# Designing a nanobody against prefoldin subunit alpha

The target is prefoldin subunit alpha from Thermoplasmata: MEDDELRQAMAVLEAYSAQLEALNRQARLLQVSLEDTTRAKEAFKALVDAKEGDDLLIPVGASSFVHAKATGNKKAIVGIGNRLSTEKDLDEAITFMENLVSDLSKSLREVVGAISEIERTAAELTAAVQNEYRYREQSVQ

The starting nanobody, numbered sequentially rather than by an antibody scheme, is: QVQLVESGGGLVQAGGSLRLSCAASGSLSNVLSMGWYRQAPGKQRELVAAIFGGVFTFYADSVKGRFTLSRDNAKNTVYLQMNSLKPEDTAVYYCNVLSSLSYWGQGTQVTVSS

Predicted complex (target, then binder):
């Protein structure tokens, strides 16, 4: 195999590797967002049935909680993107979160699929290069 | 959203020729590979020819010298010129384009009679 052909193939494999790294970062961010959104949805579902005075445990991070009492308020402040939040009825907040979970899940499946296809294509390119190298060795003999 | 439309398949006698085409609808950016795969009944899909990274062209040993892969970047179209066709070339041929996502055509039947 000529050095230029090997250099071209290695450059292509490096480009594939860089794209895989980017997609893996994107998949991790989507997974974190999906988990966060799912927890918000579950919390809103629990709150829709809460009565004034009910005991609550409010998570504050690091697997830690504070005690609180439900106000009976059936509204929540919901993040809608770009550091903006708006007030929604709990039923509307649940629907909003369900739709977001659906969108994030779809995006995650697409990213995971792309990762798989790039991995397959990289393996095919690697095999093609290896086959060409062995063919040229036999021809020189 | 990108869709691939394949055409050019059909029935041909051994020794004949066909030209497959695959046109992409929509916008493609960062194309990582373009190529053709085939699947014969009862067999696994196999790579026939591909352009990896726009620079490295591969042909399967079974088709070297008989098939030619080319593309028209202005039309986002890839072609497979198939010459000296043999009965063992009979398969459904699929176009694949890998970019931000992987896109597959619906497949076009190629049948080579002896």
């Amino acid at each position: 195999m000529e050095d230029d052909e090997l250099r071209q193939a290695m450059a292509v494999l490096e480009a594939y590797s860089a794209q895989l790294e980017a997609l893996n970062r994107q998949a991790r961010l989507l997974q974190v967002s999906l988990e966060d959104t799912t927890r918000a949805k579950e919390a809103f579902k629990a709150l829709v049935d809460a009565k004034e005075g009910d005991d609550l445990l409010i998570p504050v991070g690091a697997s830690s909680f504070v005690h609180a009492k439900a106000t009976g308020n059936k509204k929540a402040i919901v993040g809608i993107g770009n550091r903006l939040s708006t007030e929604k009825d709990l039923d509307e907040a649940i629907t909003f979160m369900e739709n977001l979970v659906s969108d994030l899940s779809k995006s995650l499946r697409e990213v995971v699929g792309a990762i798989s296809e790039i991995e397959r294509t990289a393996a095919e390119l690697t095999a093609a290069v290896q086959n060409e190298y062995r063919y040229r060795e036999q021809s020189v003999q | 959203q990108v869709q691939l439309v394949e055409s050019g398949g059909g029935l041909v006698q051994a020794g004949g020729s066909l030209r497959l085409s695959c046109a992409a609808s929509g916008s493609l950016s960062n194309v990582l590979s373009m190529g053709w795969y085939r699947q014969a009944p009862g067999k696994q899909r196999e790579l026939v020819a591909a352009i990896f990274g726009g620079v490295f062209t591969f042909y399967a040993d079974s088709v070297k010298g008989r098939f030619t892969l080319s593309r028209d970047n202005a039309k986002n179209t890839v072609y497979l010129q198939m010459n000296s066709l043999k009965p063992e070339d009979t398969a459904v041929y699929y176009c694949n384009v890998l970019s931000s996502l992987s896109y597959w055509g619906q497949g076009t039947q190629v049948t080579v009679s002896s």

All structures and outcomes here are computed predictions, and none has been confirmed by experiment.

1. What happens when the binder's CDR2 loop takes Phe52Trp and Gly53Ser? Predicted affinity is lower, so the starting design remains the baseline. Phe52 rests against the target's helical residues Thr121, Glu124 and Leu125, while Gly53 grazes the target's Val12 and Tyr16. Enlarging both neighbors may crowd this patch, but the variant cannot be placed reliably, so its contacts are unknown.

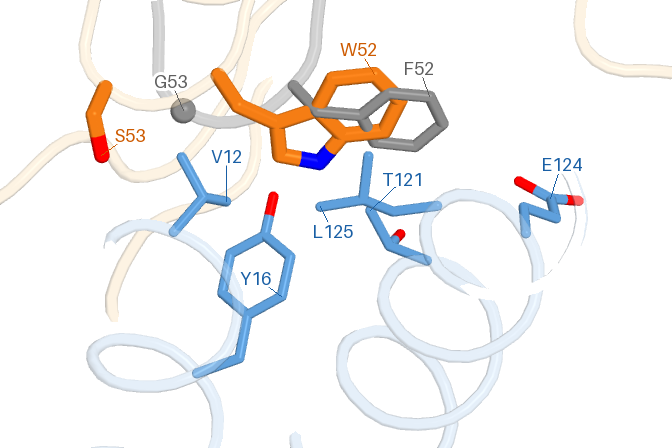
Phe52Trp and Gly53Ser near target Val12, Tyr16, Thr121, Glu124 and Leu125, with old side chains gray, new ones orange and target residues blue. Here and below, any dashes link polar atoms that lie close in one sampled model; the text counts only contacts that most of the models share.

2. How does CDR3 respond to Asn96Asp and Ser102Val? The pair lowers predicted affinity and is dropped. In the baseline, Asn96 hydrogen-bonds to target Arg120, and Ser102 to target Glu117. Aspartate could in principle pair with arginine, but valine has no hydroxyl to offer glutamate. With no trustworthy structure for the variant, neither mutation can be singled out.

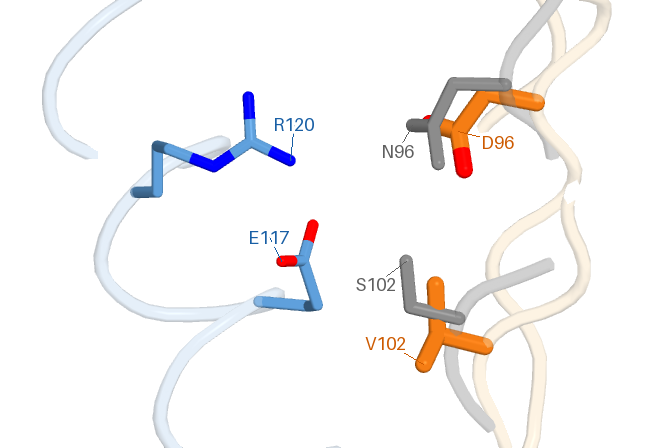
Asn96Asp and Ser102Val beside target Glu117 and Arg120.

3. What about Ser33Glu in CDR1 with Phe56Tyr in CDR2? Predicted affinity falls below the baseline's. Ser33 only brushes the target's Tyr16 and Thr121, whereas Phe56 lies against its Ala9 and Leu125. A new charge at the interface or a hydroxyl near those nonpolar side chains could be costly to bury, though the variant's position is too uncertain to tell.

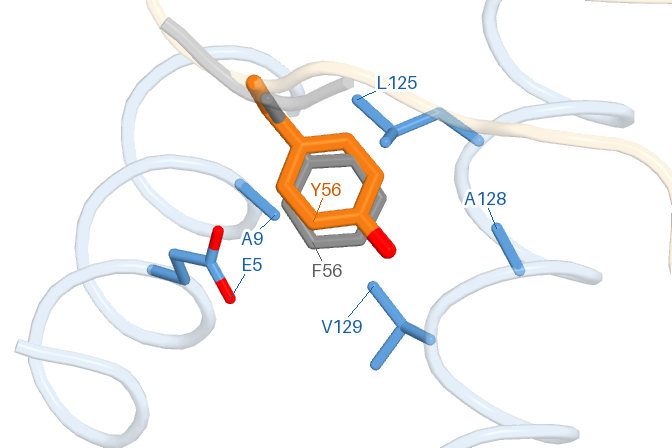
Phe56Tyr among target Glu5, Ala9, Leu125, Ala128 and Val129.

4. Do Phe52Leu and Gly53Asn suit CDR2? They give lower predicted affinity and are set aside. Leucine stays hydrophobic but lacks the flat ring that covers target Thr121, Glu124 and Leu125, and asparagine adds a polar side chain near target Val12 and Tyr16. Either could spoil the fit, and no dependable pose emerges to distinguish them.

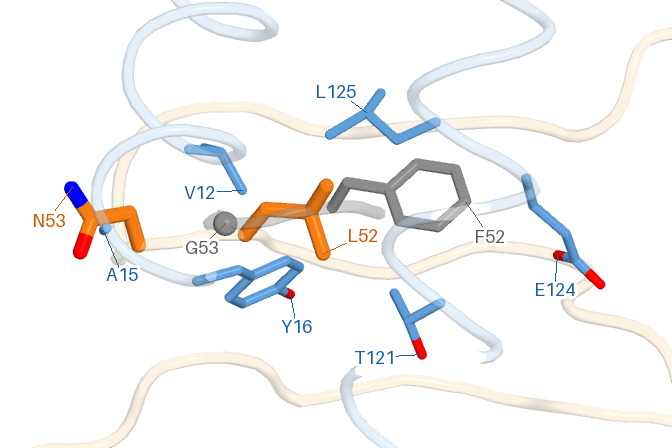
Phe52Leu and Gly53Asn with target Val12, Tyr16, Thr121, Glu124 and Leu125.

5. What follows from Val31Ile in CDR1 and Leu101Gly in CDR3? Predicted affinity is about the same, and the baseline stays. Binder position 31 has no consistent target contact with either side chain. Leu101 skims target Glu110 and Ala114, a touch that glycine gives up, and the binder's framework Trp104 also stops leaning on target Arg120. These contacts appear to contribute little.

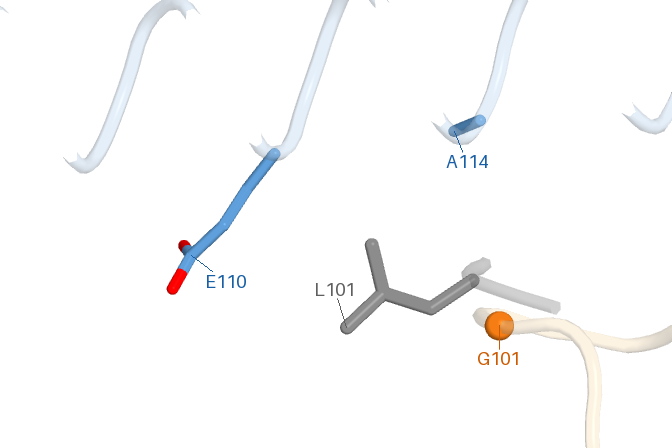
Leu101Gly near target Glu110 and Ala114.

6. How does the design fare with Leu32Arg and Phe52Val? Its predicted affinity is lower. In the baseline, Leu32 of CDR1 nestles against target Tyr16 and Ile118, and its backbone hydrogen-bonds to that tyrosine. Arginine brings charge to this largely nonpolar spot, while valine at 52 offers less surface to target Thr121 and Leu125. Poorer hydrophobic packing is plausible, although the new arrangement is unresolved.

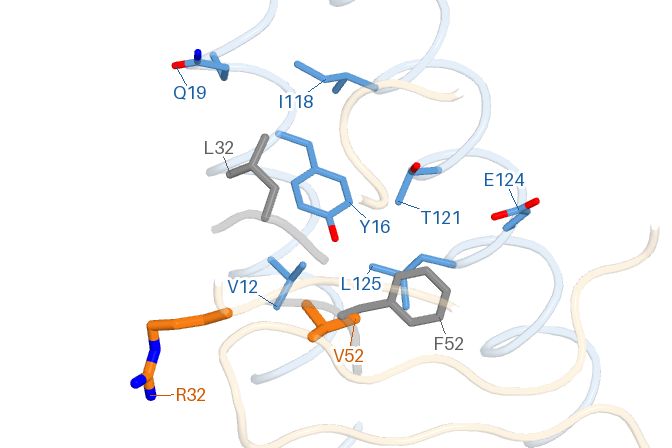
Leu32Arg and Phe52Val, laid onto the baseline's pose, with target Tyr16, Ile118, Thr121 and Leu125.

7. Does pairing Phe58Tyr with Asn96Asp change anything? Yes, predicted affinity drops, and neither is kept. Phe58 in CDR2 sits on target Ala128, whose methyl group cannot partner a hydroxyl, and Asn96 bonds to target Arg120. The variant has no reliable pose, but together with step 2 it cautions against assuming that an acid near an arginine must help.

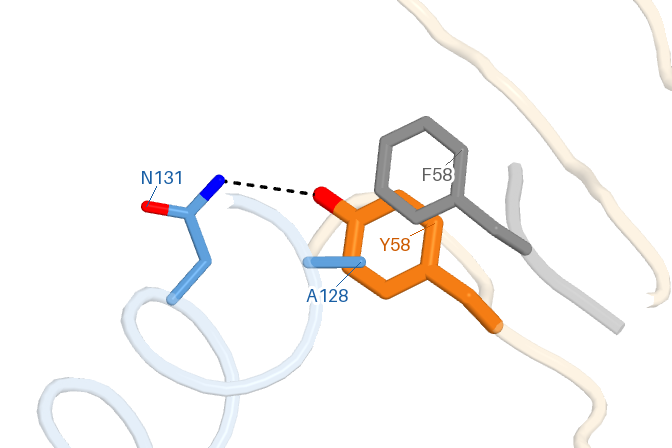
Phe58Tyr beside target Ala128 and Asn131.

8. What if CDR3 carries Asn96Tyr and Leu98Tyr? The result is lower predicted affinity. Leu98 lies along target Glu117, Ile118 and Thr121, close to where binder Asn96 meets target Arg120. Aromatic rings may need more room than this face of the helix allows, an inference from the baseline alone because the variant's placement is uncertain.

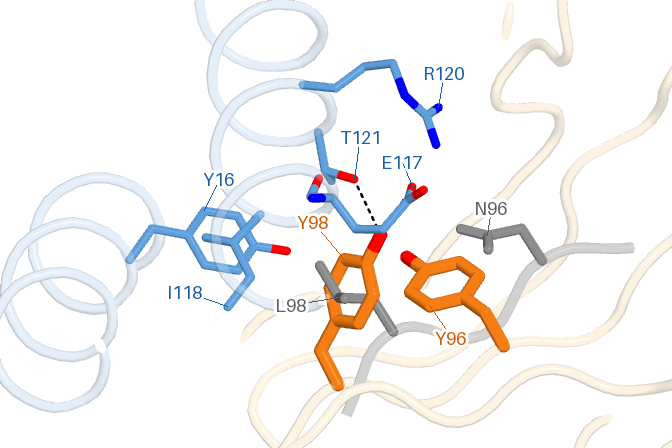
Asn96Tyr and Leu98Tyr with target Tyr16, Glu117, Ile118, Arg120 and Thr121.

9. Where do Leu32Asn and Asn96Met lead? Predicted affinity comes out lower, leaving the baseline in place. A polar amide replaces the leucine touching target Tyr16 and Ile118, and a nonpolar chain replaces the amide bonded to target Arg120. Each seems a poorer chemical match for its surroundings, but there is no credible model of the new contacts.

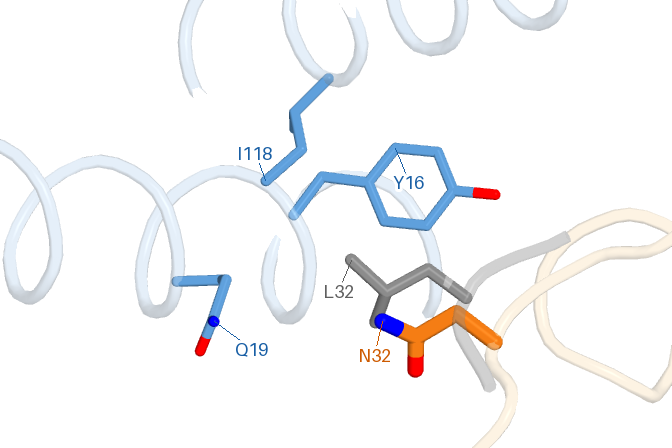
Leu32Asn, superimposed on the baseline's pose, near target Tyr16, Gln19 and Ile118.

10. What is the effect of Gly53Trp with Leu98Trp? Together they lower predicted affinity. The largest side chain goes both where glycine approaches target Val12 and Tyr16 and where leucine meets target Glu117, Ile118 and Thr121. The binder finds no well-defined position, and crowding at either site is a reasonable guess.

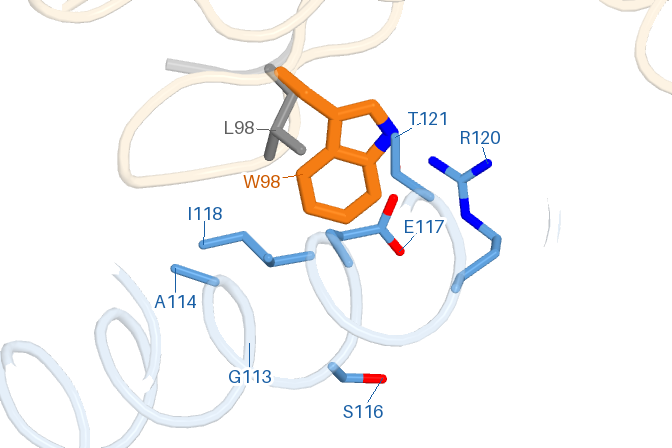
Leu98Trp, overlaid on the baseline's pose, with target Ala114, Glu117, Ile118, Arg120 and Thr121.

11. How do Thr57Ile and Leu101Gly compare with the baseline? Predicted affinity is essentially unchanged, so they are not adopted. Position 57 in CDR2 makes no lasting contact before or after. As in step 5, the binder gives up its light touch on target Glu110 and Ala114, along with the contact between its Trp104 and target Arg120, at no evident cost.

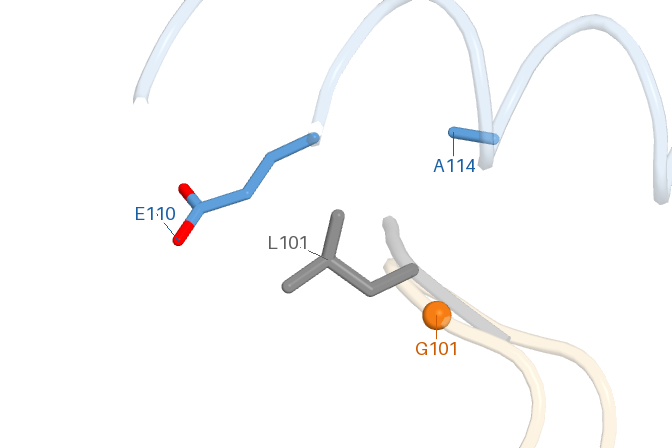
Leu101Gly alongside target Glu110 and Ala114.

12. What comes of combining Phe52Trp with Ser102Tyr? This variant has lower predicted affinity and is discarded. Tryptophan enlarges the ring facing target Thr121, Glu124 and Leu125. Tyrosine retains a hydroxyl but holds it much farther out than the serine that bonds to target Glu117. Bulk at either position may be responsible, though no firm pose supports that reading.

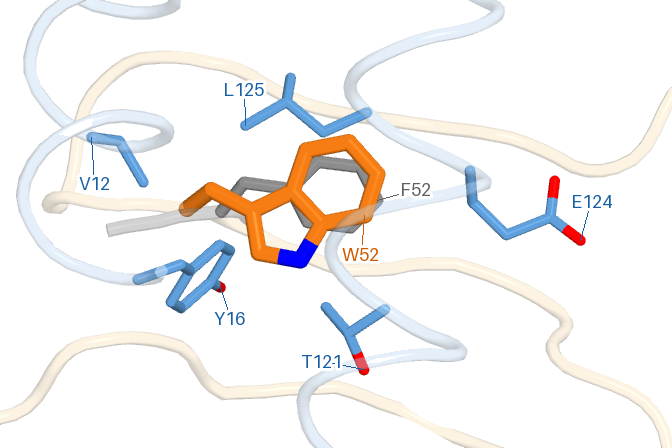
Phe52Trp near target Val12, Tyr16, Thr121, Glu124 and Leu125.

13. What happens when CDR3 takes Leu98Ser and Leu101Gly? Predicted affinity is much higher, and this design becomes the baseline. Where Leu98 pressed against target Glu117, Ile118 and Thr121, serine hydrogen-bonds to Glu117 and Thr121 and stays in close contact with the glutamate, which Gly101 just grazes. In CDR1, Asn30 gains a hydrogen bond to target Gln19, and Leu32 extends its packing to target Glu117 and Thr121. In exchange, binder Tyr37 and Asn96 lose their hydrogen bonds to target Arg120, and binder Ser102 loses its bond to Glu117. A smaller residue at 98 may let the binder settle more snugly on the helix. The neutral results with Leu101Gly in steps 5 and 11 point that way, but Leu98Ser is not tested alone, so the gain belongs to the pair.

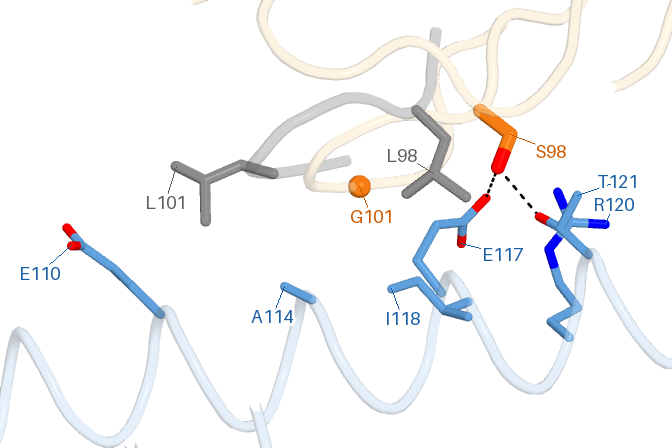
Leu98Ser and Leu101Gly with target Glu110, Ala114, Glu117, Ile118, Arg120 and Thr121.

14. How does this baseline respond to Val31Ile and Phe52Tyr? Predicted affinity is higher, and both mutations are carried forward. Tyr52 preserves the ring's contacts with target Thr121, Glu124 and Leu125 and adds a hydrogen bond to Glu124. Elsewhere, binder Phe56 reaches target Val129, and framework Asp61 bonds to target Asn131 and touches target Tyr135, while a backbone hydrogen bond from binder Gly53 to target Tyr16 disappears. Residue 31 still has no steady contact, so a hydroxyl meeting a carboxylate is the likelier explanation, though the step does not isolate it.

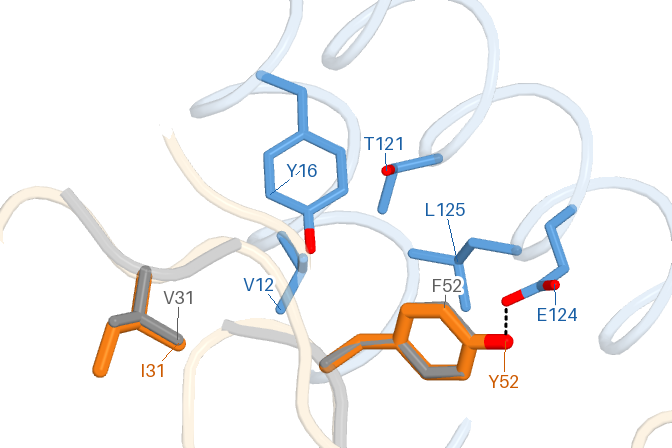
Val31Ile and Phe52Tyr with target Val12, Tyr16, Thr121, Glu124 and Leu125.

15. What do Gly53Val and Gly101Lys bring? They lower predicted affinity, so both glycines stay. Val53 rests on target Tyr16, which glycine only approached, and Lys101 does no more than skim target Glu117 despite its opposite charge. Meanwhile, binder Asn30 and Asp61 lose their hydrogen bonds to target Gln19 and Asn131, and binder Phe56 leaves target Gln8. One local gain may be nudging the rest of the interface out of place.

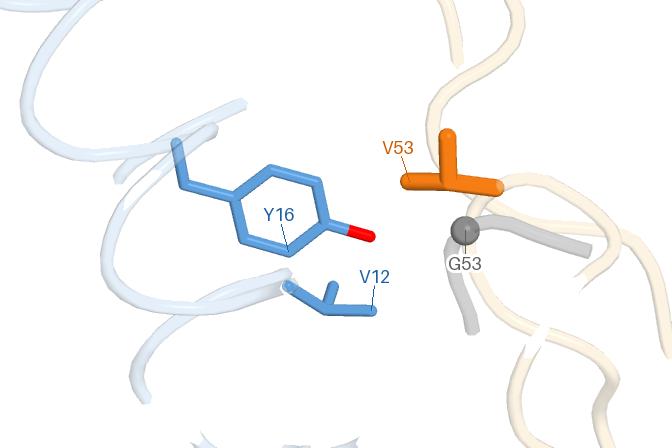
Gly53Val beside target Val12 and Tyr16.

16. Do Phe56Trp and Ser98Ala make a difference? Predicted affinity holds about level, and the baseline is retained. Trp56 keeps contact with target Glu5, Ala9, Leu125 and Val129, trades the target's Met1 and Gln8 for its Ala128 and Glu132, and hydrogen-bonds to the Glu5 backbone. Ala98 still touches target Glu117 but cannot form serine's hydrogen bonds. Either the mutations offset each other, or small size matters more at 98 than the hydroxyl does.

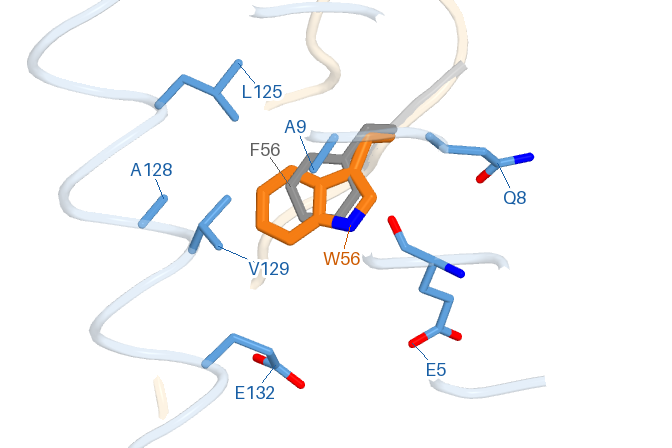
Phe56Trp among target Glu5, Gln8, Ala9, Leu125, Ala128, Val129 and Glu132.

17. What about Leu32Val together with Gly53Asp? Predicted affinity is lower than the baseline's. Val32 keeps leucine's contacts except the one with target Glu117. Asp53 settles against target Val12 and Tyr16, bonds to that tyrosine through its backbone, and hydrogen-bonds to target Gln19. The binder's Tyr52 and Phe58 also reach target Tyr16 and Met1, and its Lys64 forms a salt bridge with target Glu5. However, binder Asn30 loses its bond to Gln19, and binder Tyr52 and Phe56 stop packing against target Glu124 and Val129. With gains as well as losses, the contacts do not clearly explain the result.

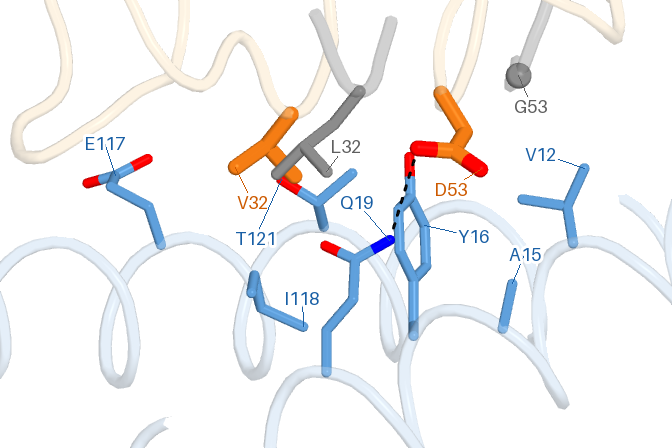
Leu32Val and Gly53Asp with target Val12, Tyr16, Gln19, Glu117, Ile118 and Thr121.

18. How does the design fare with Tyr52Arg and Gly101Met? Predicted affinity is much lower, and the baseline stands. Arginine might pair with target Glu124, but it removes the ring that also covers target Thr121 and Leu125. Methionine adds bulk where glycine hardly meets target Glu117. Losing the ring is a plausible cause, although the variant cannot be positioned well enough to check.

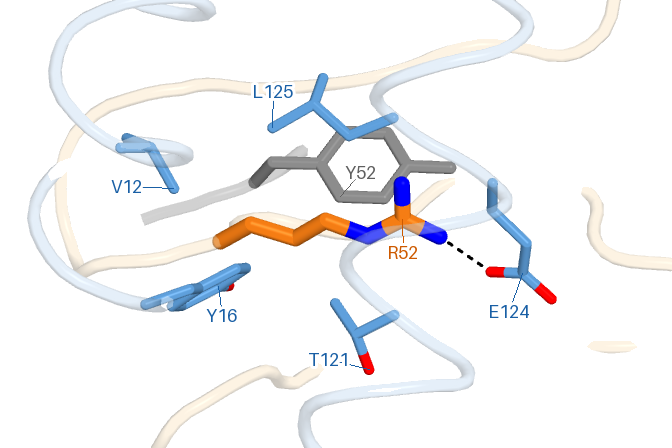
Tyr52Arg near target Val12, Tyr16, Thr121, Glu124 and Leu125.

The best design comes from step 14. It carries Val31Ile, Phe52Tyr, Leu98Ser and Leu101Gly, with a confidently modelled interface and much higher predicted affinity than the start.

Its sequence is: QVQLVESGGGLVQAGGSLRLSCAASGSLSNILSMGWYRQAPGKQRELVAAIYGGVFTFYADSVKGRFTLSRDNAKNTVYLQMNSLKPEDTAVYYCNVSSSGSYWGQGTQVTVSS

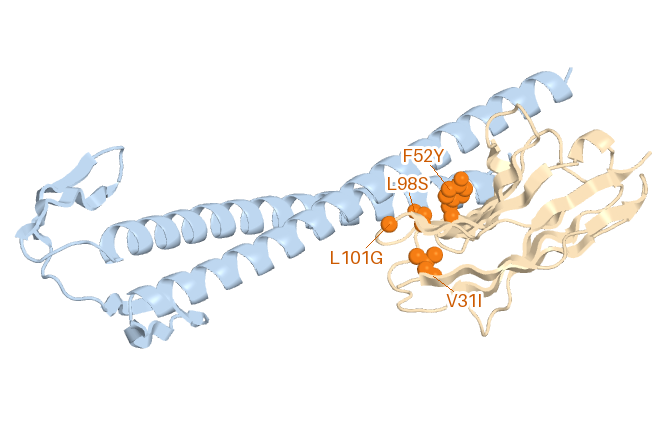
The whole final complex, with the target pale blue, the binder pale orange and the side chains that differ from the start as orange spheres.

The predictions favor a binder that lies close along the target's helices. At binder position 98 they prefer a small residue facing target Glu117 and Thr121, with serine, accompanied by glycine at 101, in the best design. At 52 they favor tyrosine, whose ring covers target Thr121 and Leu125 while its hydroxyl can reach Glu124. Leucine suits position 32 against target Tyr16 and Ile118, and a large hydrophobic ring suits 56 against target Ala9, Leu125 and Val129. Around this core, binder Phe58 covers target Ala128, and the binder's polar Asn30, Tyr37, Asp61 and Lys64 pair with target Gln19, Glu124, Asn131 and Glu132, respectively.

The predictions disfavor bulky rings at binder position 98, tryptophan or nonaromatic residues at 52, and every tested replacement of Leu32, Gly53 or Asn96. Because the mutations come in pairs, these warnings are patterns rather than isolated effects. Overall, predicted affinity appears to reward close fit and well-placed polar groups more than added bulk or charge.